The target is the putative metallo-hydrolase YflN.

Target sequence: MDIKTIILGGVSANCYLLKTEKGFILVDTGRANRRAKLEKELESAGCRPGNLNLIILTHGDFDHTGNCAYLRDKYNTKIVMHYDDFGMVETGDMFWNRKAGNRIIRRIVNVFFKITKFKPDFPVNEGYDLKEYGLDAKIVSLPGHSKGSIGILTADGELFCGDLFMNNSKPSISSIIDNQEEADASVQKIMRLNIRIVYPGHGQPFPISSIKI

Starting nanobody, numbered sequentially along the chain: QVQLVESGGSLVQPGGSLRLSCAASGRTSSINVTGWFRQAPGKEREFVAAILLSNDRINYADSAKGRFTLSRDNTKNTVYLQMNSLKPDDTAVYYCAALTLRTVRGYPRAELYWGQGTQVTVSS

Predicted complex (target, then binder):
Amino acid sequence: MDIKTIILGGVSANCYLLKTEKGFILVDTGRANRRAKLEKELESAGCRPGNLNLIILTHGDFDHTGNCAYLRDKYNTKIVMHYDDFGMVETGDMFWNRKAGNRIIRRIVNVFFKITKFKPDFPVNEGYDLKEYGLDAKIVSLPGHSKGSIGILTADGELFCGDLFMNNSKPSISSIIDNQEEADASVQKIMRLNIRIVYPGHGQPFPISSIKI
Amino acid sequence: QVQLVESGGSLVQPGGSLRLSCAASGRTSSINVTGWFRQAPGKEREFVAAILLSNDRINYADSAKGRFTLSRDNTKNTVYLQMNSLKPDDTAVYYCAALTLRTVRGYPRAELYWGQGTQVTVSS
Repeated sequence: MDIKTIILGGVSANCYLLKTEKGFILVDTGRANRRAKLEKELESAGCRPGNLNLIILTHGDFDHTGNCAYLRDKYNTKIVMHYDDFGMVETGDMFWNRKAGNRIIRRIVNVFFKITKFKPDFPVNEGYDLKEYGLDAKIVSLPGHSKGSIGILTADGELFCGDLFMNNSKPSISSIIDNQEEADASVQKIMRLNIRIVYPGHGQPFPISSIKI
Repeated sequence: QVQLVESGGSLVQPGGSLRLSCAASGRTSSINVTGWFRQAPGKEREFVAAILLSNDRINYADSAKGRFTLSRDNTKNTVYLQMNSLKPDDTAVYYCAALTLRTVRGYPRAELYWGQGTQVTVSS
């Protein structure tokens, strides 16, 4: 399995293109305004309509889901995510399942960070096996940043964790948290697992040993 | 940490024009979005227009499209709302708002700052 780390810039989330014996899997899709760059990275890796078998969304935020509807249609592929975040992408509301904070902040965020709405093809949850797509990996539920946050854990100890961790200047726990108790529990869960390297939603991949808890 | 001062509100006849200004001071480099909201008597404060300062993308409320233009002067940390073809329904206090995103002890904080408001009255 080959991993292509796609860093889109412009505060867009990372995308990870996974090459397997059966084709490609894409983890997250970035922001809509980075579409051209994302497509160029897909094409340069040999990912094209017909061989992108799955898009996995780590959670429902606009900077991870921004190109998902477009890519599903163009690449004739399927979208999966945790059910608890479906409402975020179906309604285009990043606060659909989050504690309503400042109403004006919510309005500003939703005005500037719109996505093309979509319905995911089917839900995935803890323990969902990815072997049918040629990837020796399972879904891990990682709530806290959002209710439907997930990771992908490979048998080789690679964790695609969405926004549980980030590496903007140093490896750290995510700076935007919906539920602190859930986020703390998800961090403890990860620390008990056999993880070698973290592929975060933002910043470069890093060894799990770099995070000080 | 951010102060916003609105100016330019006035009494104007229907069909008239006004230009509102919002001058920002303090930690202006931390501002991500600057915009305008308005509040008519007895109503909730509503979105009018805003600009995302990183790339100058502007969004307008439907009631403002085609009549209002938002612009900025980076050298003065000032955002302008040009209001044309004013209607009695545009009568409100207009508030400048700034959204900042800062990191505090490793955690981001979203903060919303308001000016004091400037009265716009559209009446014969």

All structures and binding outcomes below are computational predictions, with no measured affinities behind them.

## Variant 1

The nanobody mutations p.Leu52Phe/p.Gly106Ile/p.Tyr107Phe, in CDR2 and CDR3, leave predicted binding essentially unchanged. Neither the starting design nor the variant docks convincingly, so the added hydrophobicity cannot be tied to any contact. The starting design remains the incumbent, the best design so far.

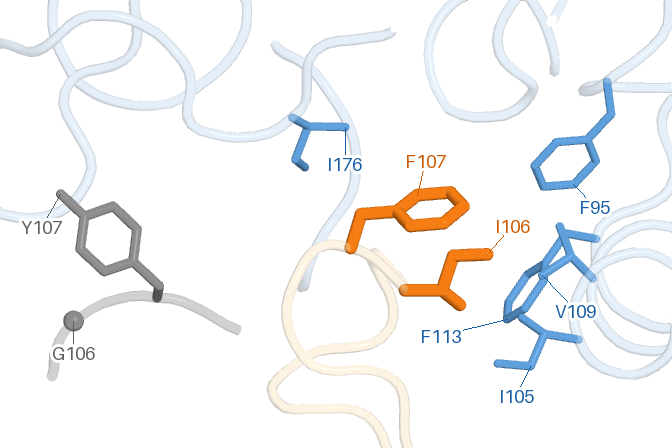
Mutations p.Gly106Ile/p.Tyr107Phe near target Phe95, Phe113 and Ile176, with the old binder overlaid on the new pose (old side chains gray, new orange, target blue). Here and below, any dashes link polar atoms that lie close in one sampled model; the text counts only contacts that most of the models share.

## Variant 2

With p.Ala50Trp in CDR2 and p.Ala110Val/p.Leu112Pro in CDR3, the nanobody underperforms in silico. Its placement on the target is still uncertain, so contacts cannot explain the decline. The mutations are dropped.

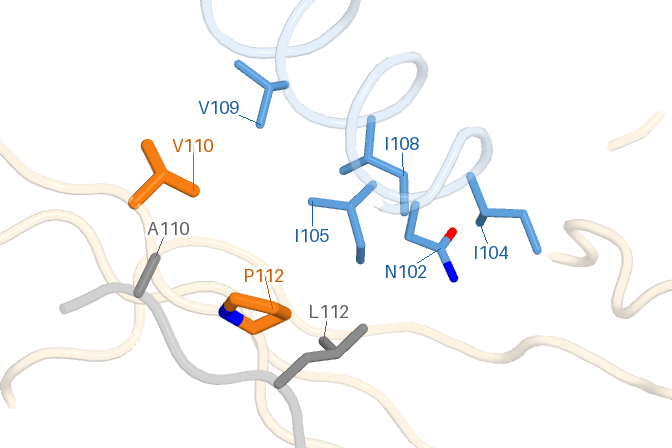
Mutations p.Ala110Val/p.Leu112Pro beside target Ile104, Ile105 and Ile108.

## Variant 3

Pairing p.Leu52Tyr in CDR2 with p.Pro108Asp in CDR3 makes no appreciable difference in silico. The new aromatic ring and negative charge yield no reliable binding geometry, and the incumbent stands.

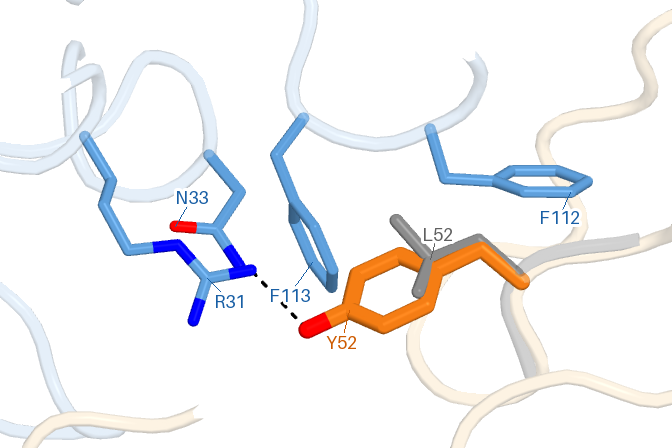
Mutation p.Leu52Tyr near target Phe112 and Phe113, with the old binder overlaid on the new pose.

## Variant 4

The CDR3 variant p.Tyr107Asn/p.Pro108Gly is expected to bind about as well as the incumbent. It removes an aromatic ring and a backbone constraint, but with neither design placed reliably, this says little about either position. It is not kept.

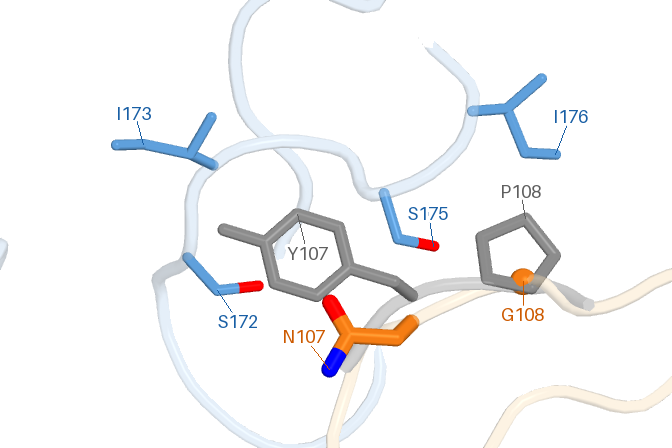
Mutations p.Tyr107Asn/p.Pro108Gly near target Ser175 and Ile176, with the old binder overlaid on the new pose.

## Variant 5

In CDR3, p.Arg105Phe/p.Gly106Asp is predicted to boost binding greatly. A well-defined pose now emerges, in which binder Phe105 rests against target Ile176 and His202, while binder Asp106 grazes the same isoleucine. An uncharged ring plausibly suits this partly nonpolar site better than arginine, although the two mutations are not tested separately. Both enter the incumbent.

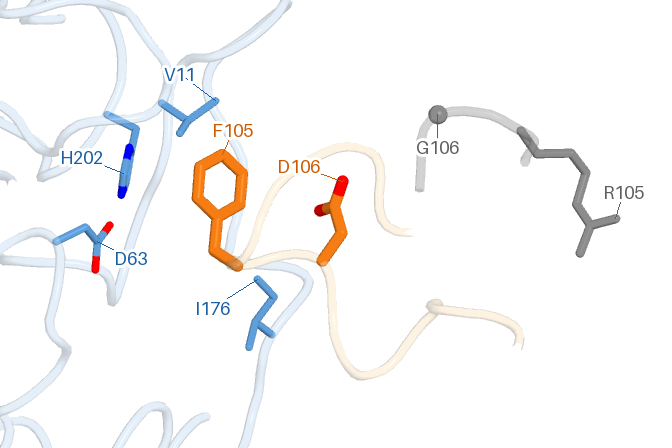
Mutations p.Arg105Phe/p.Gly106Asp near target Val11, Ile176 and His202, with the old binder overlaid on the new pose.

## Variant 6

The CDR2 pair p.Ala50Phe/p.Ile51Leu is expected to give a weaker binder. Binder Ala50 lies against Phe112 of a target helix, and phenylalanine extends that contact to target Ile108; binder position 51 remains peripheral.

Elsewhere, binder Phe37 loses target Ile108, binder Tyr107 loses target Ile176, and a backbone hydrogen bond between binder Arg45 and target Arg103 disappears. The larger ring may displace neighboring contacts. The pair is discarded.

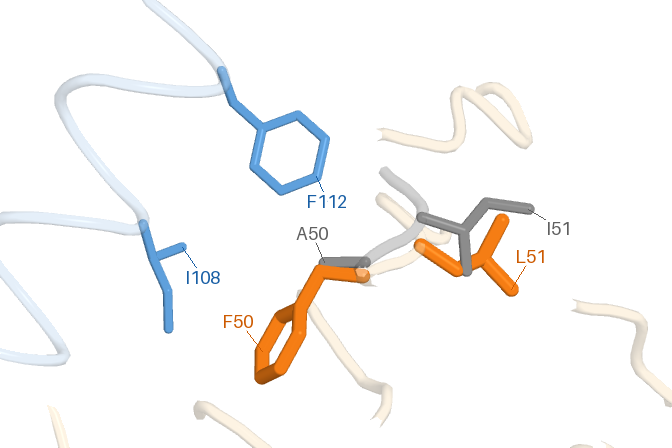
Mutations p.Ala50Phe/p.Ile51Leu beside target Ile108 and Phe112.

## Variant 7

Introducing p.Phe105Trp/p.Leu112Pro into CDR3 is predicted to diminish binding. Tryptophan keeps target Ile176 but gives up His202, while proline retains the leucine's contacts with target Ile104 and Ile105.

Binder Thr103 and Glu111 gain contacts, but binder Val104 leaves target Phe62 and Phe113, and binder Tyr107 loses its hydrogen bond to target Arg98. Either the wider ring or the constrained backbone could be reshaping the loop. Neither is retained.

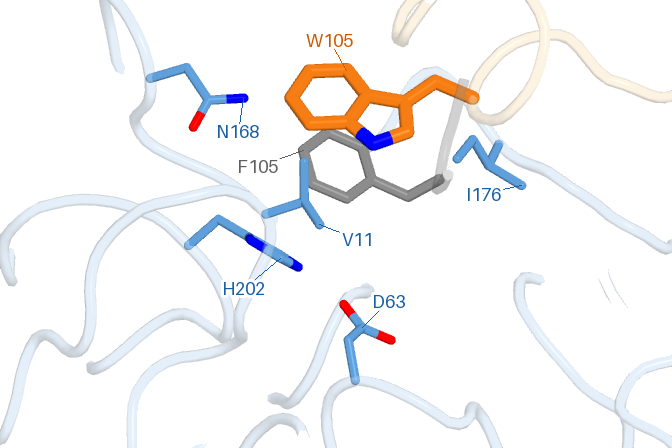
Mutation p.Phe105Trp near target Val11, Ile176 and His202.

## Variant 8

Combining p.Arg57Asn/p.Asn59Glu in CDR2 with p.Pro108Val in CDR3, this variant outperforms the incumbent in silico. Binder Asn57 settles against target Phe112, which the arginine only brushed. Binder Glu59 preserves the asparagine's packing on target Val111 and Phe112 and adds a salt bridge to target Lys114.

Binder Val108 trades the proline's packing on target Ile176 for glancing loop contacts, and the backbone hydrogen bond from binder Arg45 is lost. Better charge matching near the target lysine may outweigh these losses, though no mutation is isolated. All three are carried forward.

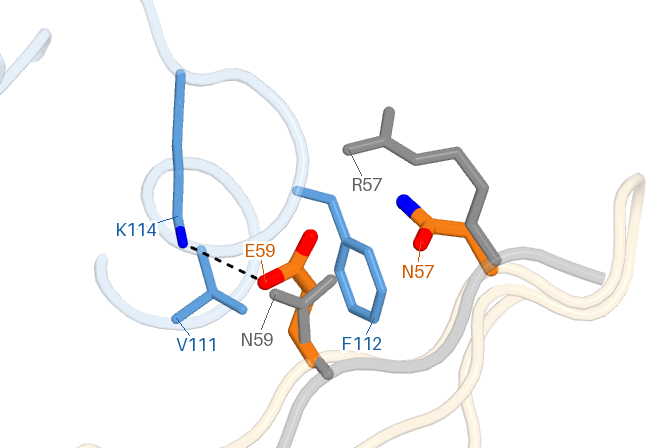
Mutations p.Arg57Asn/p.Asn59Glu beside target Val111, Phe112 and Lys114.

## Variant 9

A weaker binder is expected from the CDR3 mutations p.Leu99Glu/p.Phe105Ile/p.Tyr107Ser. Glutamate keeps the leucine's contacts with target Ile105 and Ile108, placing a charge against nonpolar side chains. Binder Phe105, which in this incumbent lies on target Val11, Phe62 and Asp63, gives way to an isoleucine on target His145 and Ile176.

Serine loses the tyrosine's packing on target Phe95 and Ile176 and merely skims target Ile105. A new contact between binder Leu101 and target Val109 apparently cannot offset the charge and the missing rings. The incumbent is unchanged.

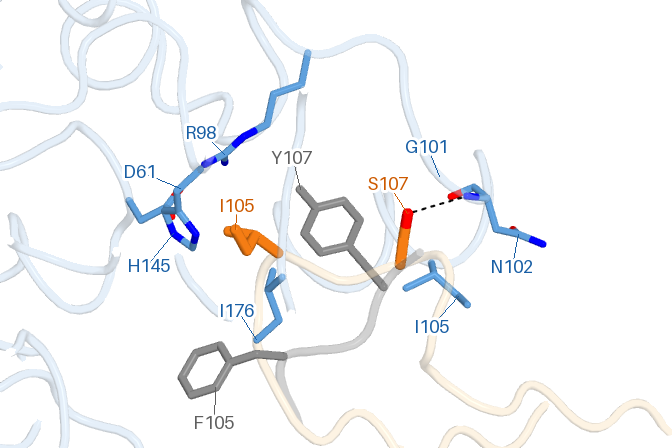
Mutations p.Phe105Ile/p.Tyr107Ser near target Ile105, His145 and Ile176.

## Variant 10

The combination p.Ile51Arg/p.Phe105Pro/p.Arg109Phe, spanning CDR2 and CDR3, underperforms in silico. Proline still meets target Phe62 and Asp63 but no longer reaches Val11. Binder Phe109 sits more fully on target Ser175 than the arginine did.

Binder position 51 stays marginal, while binder Asn57 loses its packing on target Phe112. Reduced nonpolar coverage is a plausible cause, and the variant is set aside.

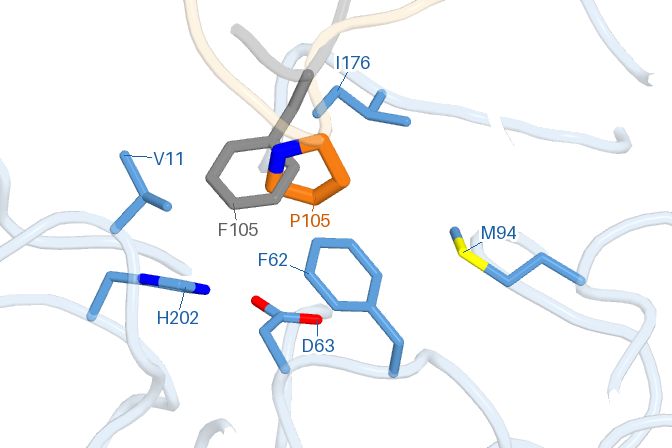
Mutation p.Phe105Pro near target Val11, Phe62 and Asp63.

## Variant 11

Together, p.Asn57Pro in CDR2 and p.Tyr107Arg in CDR3 are predicted to diminish binding sharply. Proline keeps only a faint contact with target Phe112. Arginine abandons the tyrosine's place on target Phe95 and Ile176 and just grazes Ser175.

The nanobody also shifts on the target, perhaps because two separate anchors are loosened at once. Both mutations are rejected.

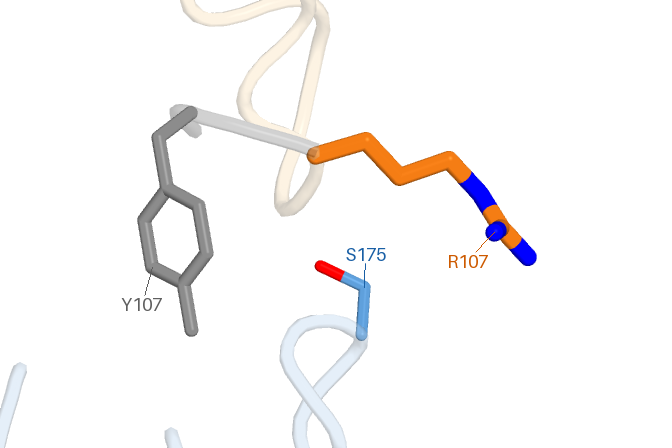
Mutation p.Tyr107Arg near target Ser175, with the old binder overlaid on the new pose.

## Variant 12

With p.Leu101Ala/p.Thr103Ile in CDR3, the nanobody is expected to be a stronger binder. Neither position contacts the target consistently, before or after mutation. Binder Tyr107, however, gains packing against target Arg98 and Ala100, which suggests an indirect effect on the shape of CDR3. This variant becomes the incumbent.

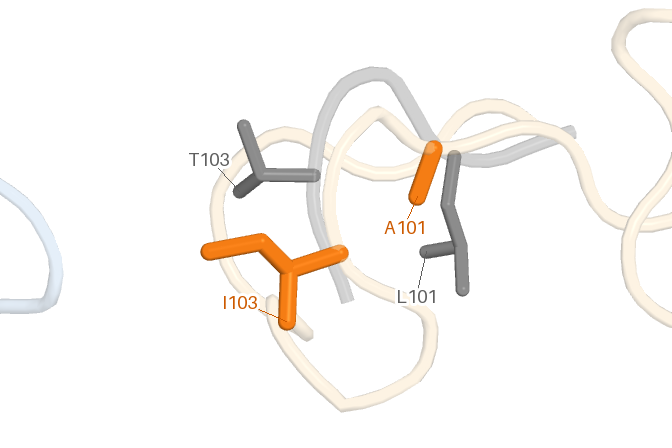
Mutations p.Leu101Ala/p.Thr103Ile, with no target residue close enough to be drawn.

## Variant 13

Adding p.Ala50Met in CDR2 and p.Arg102Asn in CDR3 is predicted to diminish binding. Methionine reaches target Ile108 as well as Phe112, and binder position 102 exchanges a light touch on target Ser175 for one on Val11.

Binder residues 103 to 105 find new partners, but binder Phe105 loses target Phe62 and Phe113, and binder Asp106 loses target Ile176. The rearranged loop appears to fit less well, and the incumbent is kept.

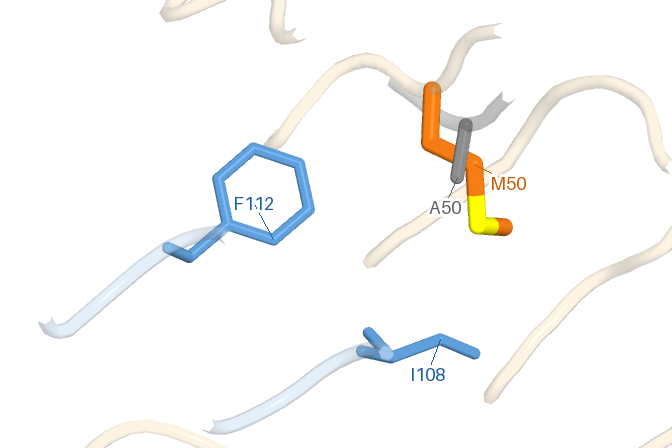
Mutation p.Ala50Met beside target Ile108 and Phe112.

## Variant 14

The pair p.Val33Ile/p.Ala110Gly, in CDR1 and CDR3 respectively, underperforms in silico. Isoleucine contacts the same target residues as valine, Ile108 and Phe112, while glycine gives up most of the alanine's contact with target Ile105.

Binder Tyr107 picks up target Val109 and Phe113 but loses Phe95 and its hydrogen bond to Arg98. Binder Val104 swaps target Phe113 for Val11. Removing the alanine's methyl group may loosen CDR3, though the isoleucine could also contribute. Neither is adopted.

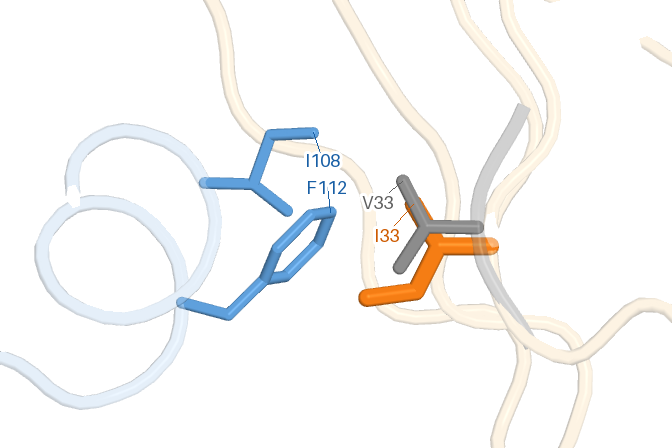
Mutation p.Val33Ile beside target Ile108 and Phe112.

## Variant 15

Variant p.Asn32Ser/p.Ala50Met, in CDR1 and CDR2, is expected to be a weaker binder. Binder position 32 has no persistent target contact with either side chain. Methionine again adds target Ile108 to the alanine's contact with Phe112, while binder framework residue Phe47 loses target Arg107.

Every enlargement of position 50 accompanies a predicted decline, suggesting limited room there, although each comes with other mutations. The incumbent stays.

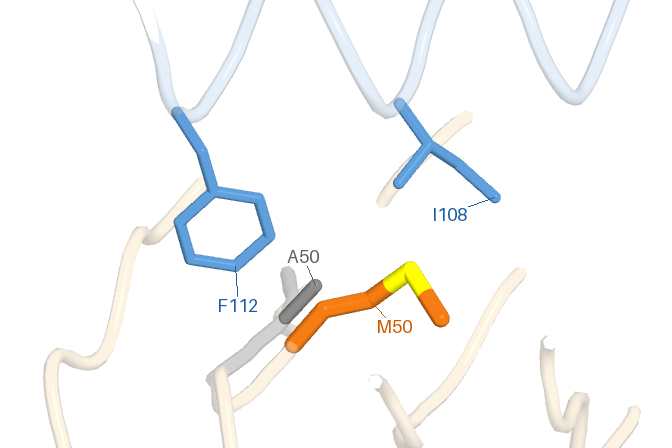
Mutation p.Ala50Met next to target Ile108 and Phe112.

## Variant 16

The CDR3 mutations p.Phe105Gln/p.Asp106Ser are predicted to diminish binding. Glutamine lies against target His202 and hydrogen-bonds to it, but forfeits the phenylalanine's packing on target Val11, Phe62, Phe113 and Ile176. Serine keeps the aspartate's contact with target Ile176.

Binder Tyr107 also loses its hold on target Arg98 and Ala100, hydrogen bond included. The new polar interaction seems a poor exchange for a well-enclosed ring, and the pair is not kept.

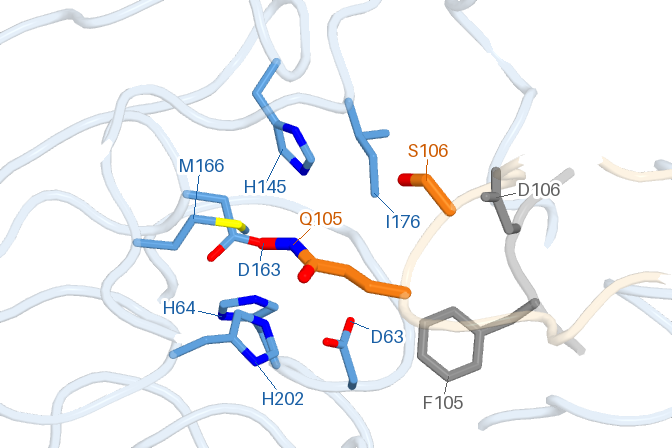
Mutations p.Phe105Gln/p.Asp106Ser near target Asp63, Ile176 and His202, with the old binder overlaid on the new pose.

## Final design

The best design overall is variant 12, carrying p.Arg57Asn/p.Asn59Glu/p.Leu101Ala/p.Thr103Ile/p.Arg105Phe/p.Gly106Asp/p.Pro108Val. It far outperforms the starting nanobody in silico, and its interface is modelled with confidence.

Final sequence: QVQLVESGGSLVQPGGSLRLSCAASGRTSSINVTGWFRQAPGKEREFVAAILLSNDNIEYADSAKGRFTLSRDNTKNTVYLQMNSLKPDDTAVYYCAALTARIVFDYVRAELYWGQGTQVTVSS

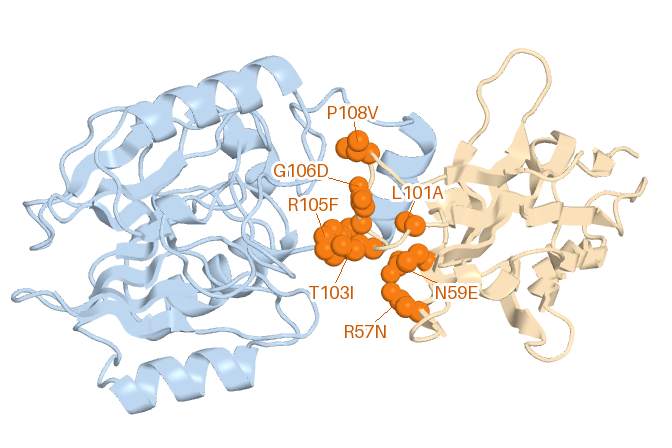
The whole final complex, with the target pale blue, the binder pale orange and side chains that differ from the start shown as orange spheres.

## What the predictions favor

The predictions favor close nonpolar coverage of the target helix bearing Ile104, Ile105, Ile108, Val111 and Phe112. Binder Val33, Ala50, Leu52, Leu99, Ala110 and Leu112 supply it, together with framework Phe37, Phe47 and Trp114. Binder Asn57 also rests on target Phe112. Acidic side chains suit the basic residues at either end, with binder Glu44 pairing with target Arg103 and binder Glu59 with target Lys114.

Beside the helix, the models favor two aromatic anchors in CDR3. Binder Phe105 sits among target Val11, Phe62, Phe113 and Ile176, flanked by binder Val104 and Asp106. Binder Tyr107 covers target Phe95, Arg98, Ala100 and Ile176 and hydrogen-bonds to the arginine. Binder Ala101 and Ile103 may support this arrangement indirectly.

Once the nanobody has a defined pose, the predictions disfavor tryptophan, isoleucine, proline or glutamine at binder position 105, and serine or arginine at 107. They also argue against bulk at 50, charge at 99, glycine at 110 and proline at 57 or 112. Because every variant combines mutations, these single-position preferences remain inferences. An added contact is best judged by whether the existing anchors survive it.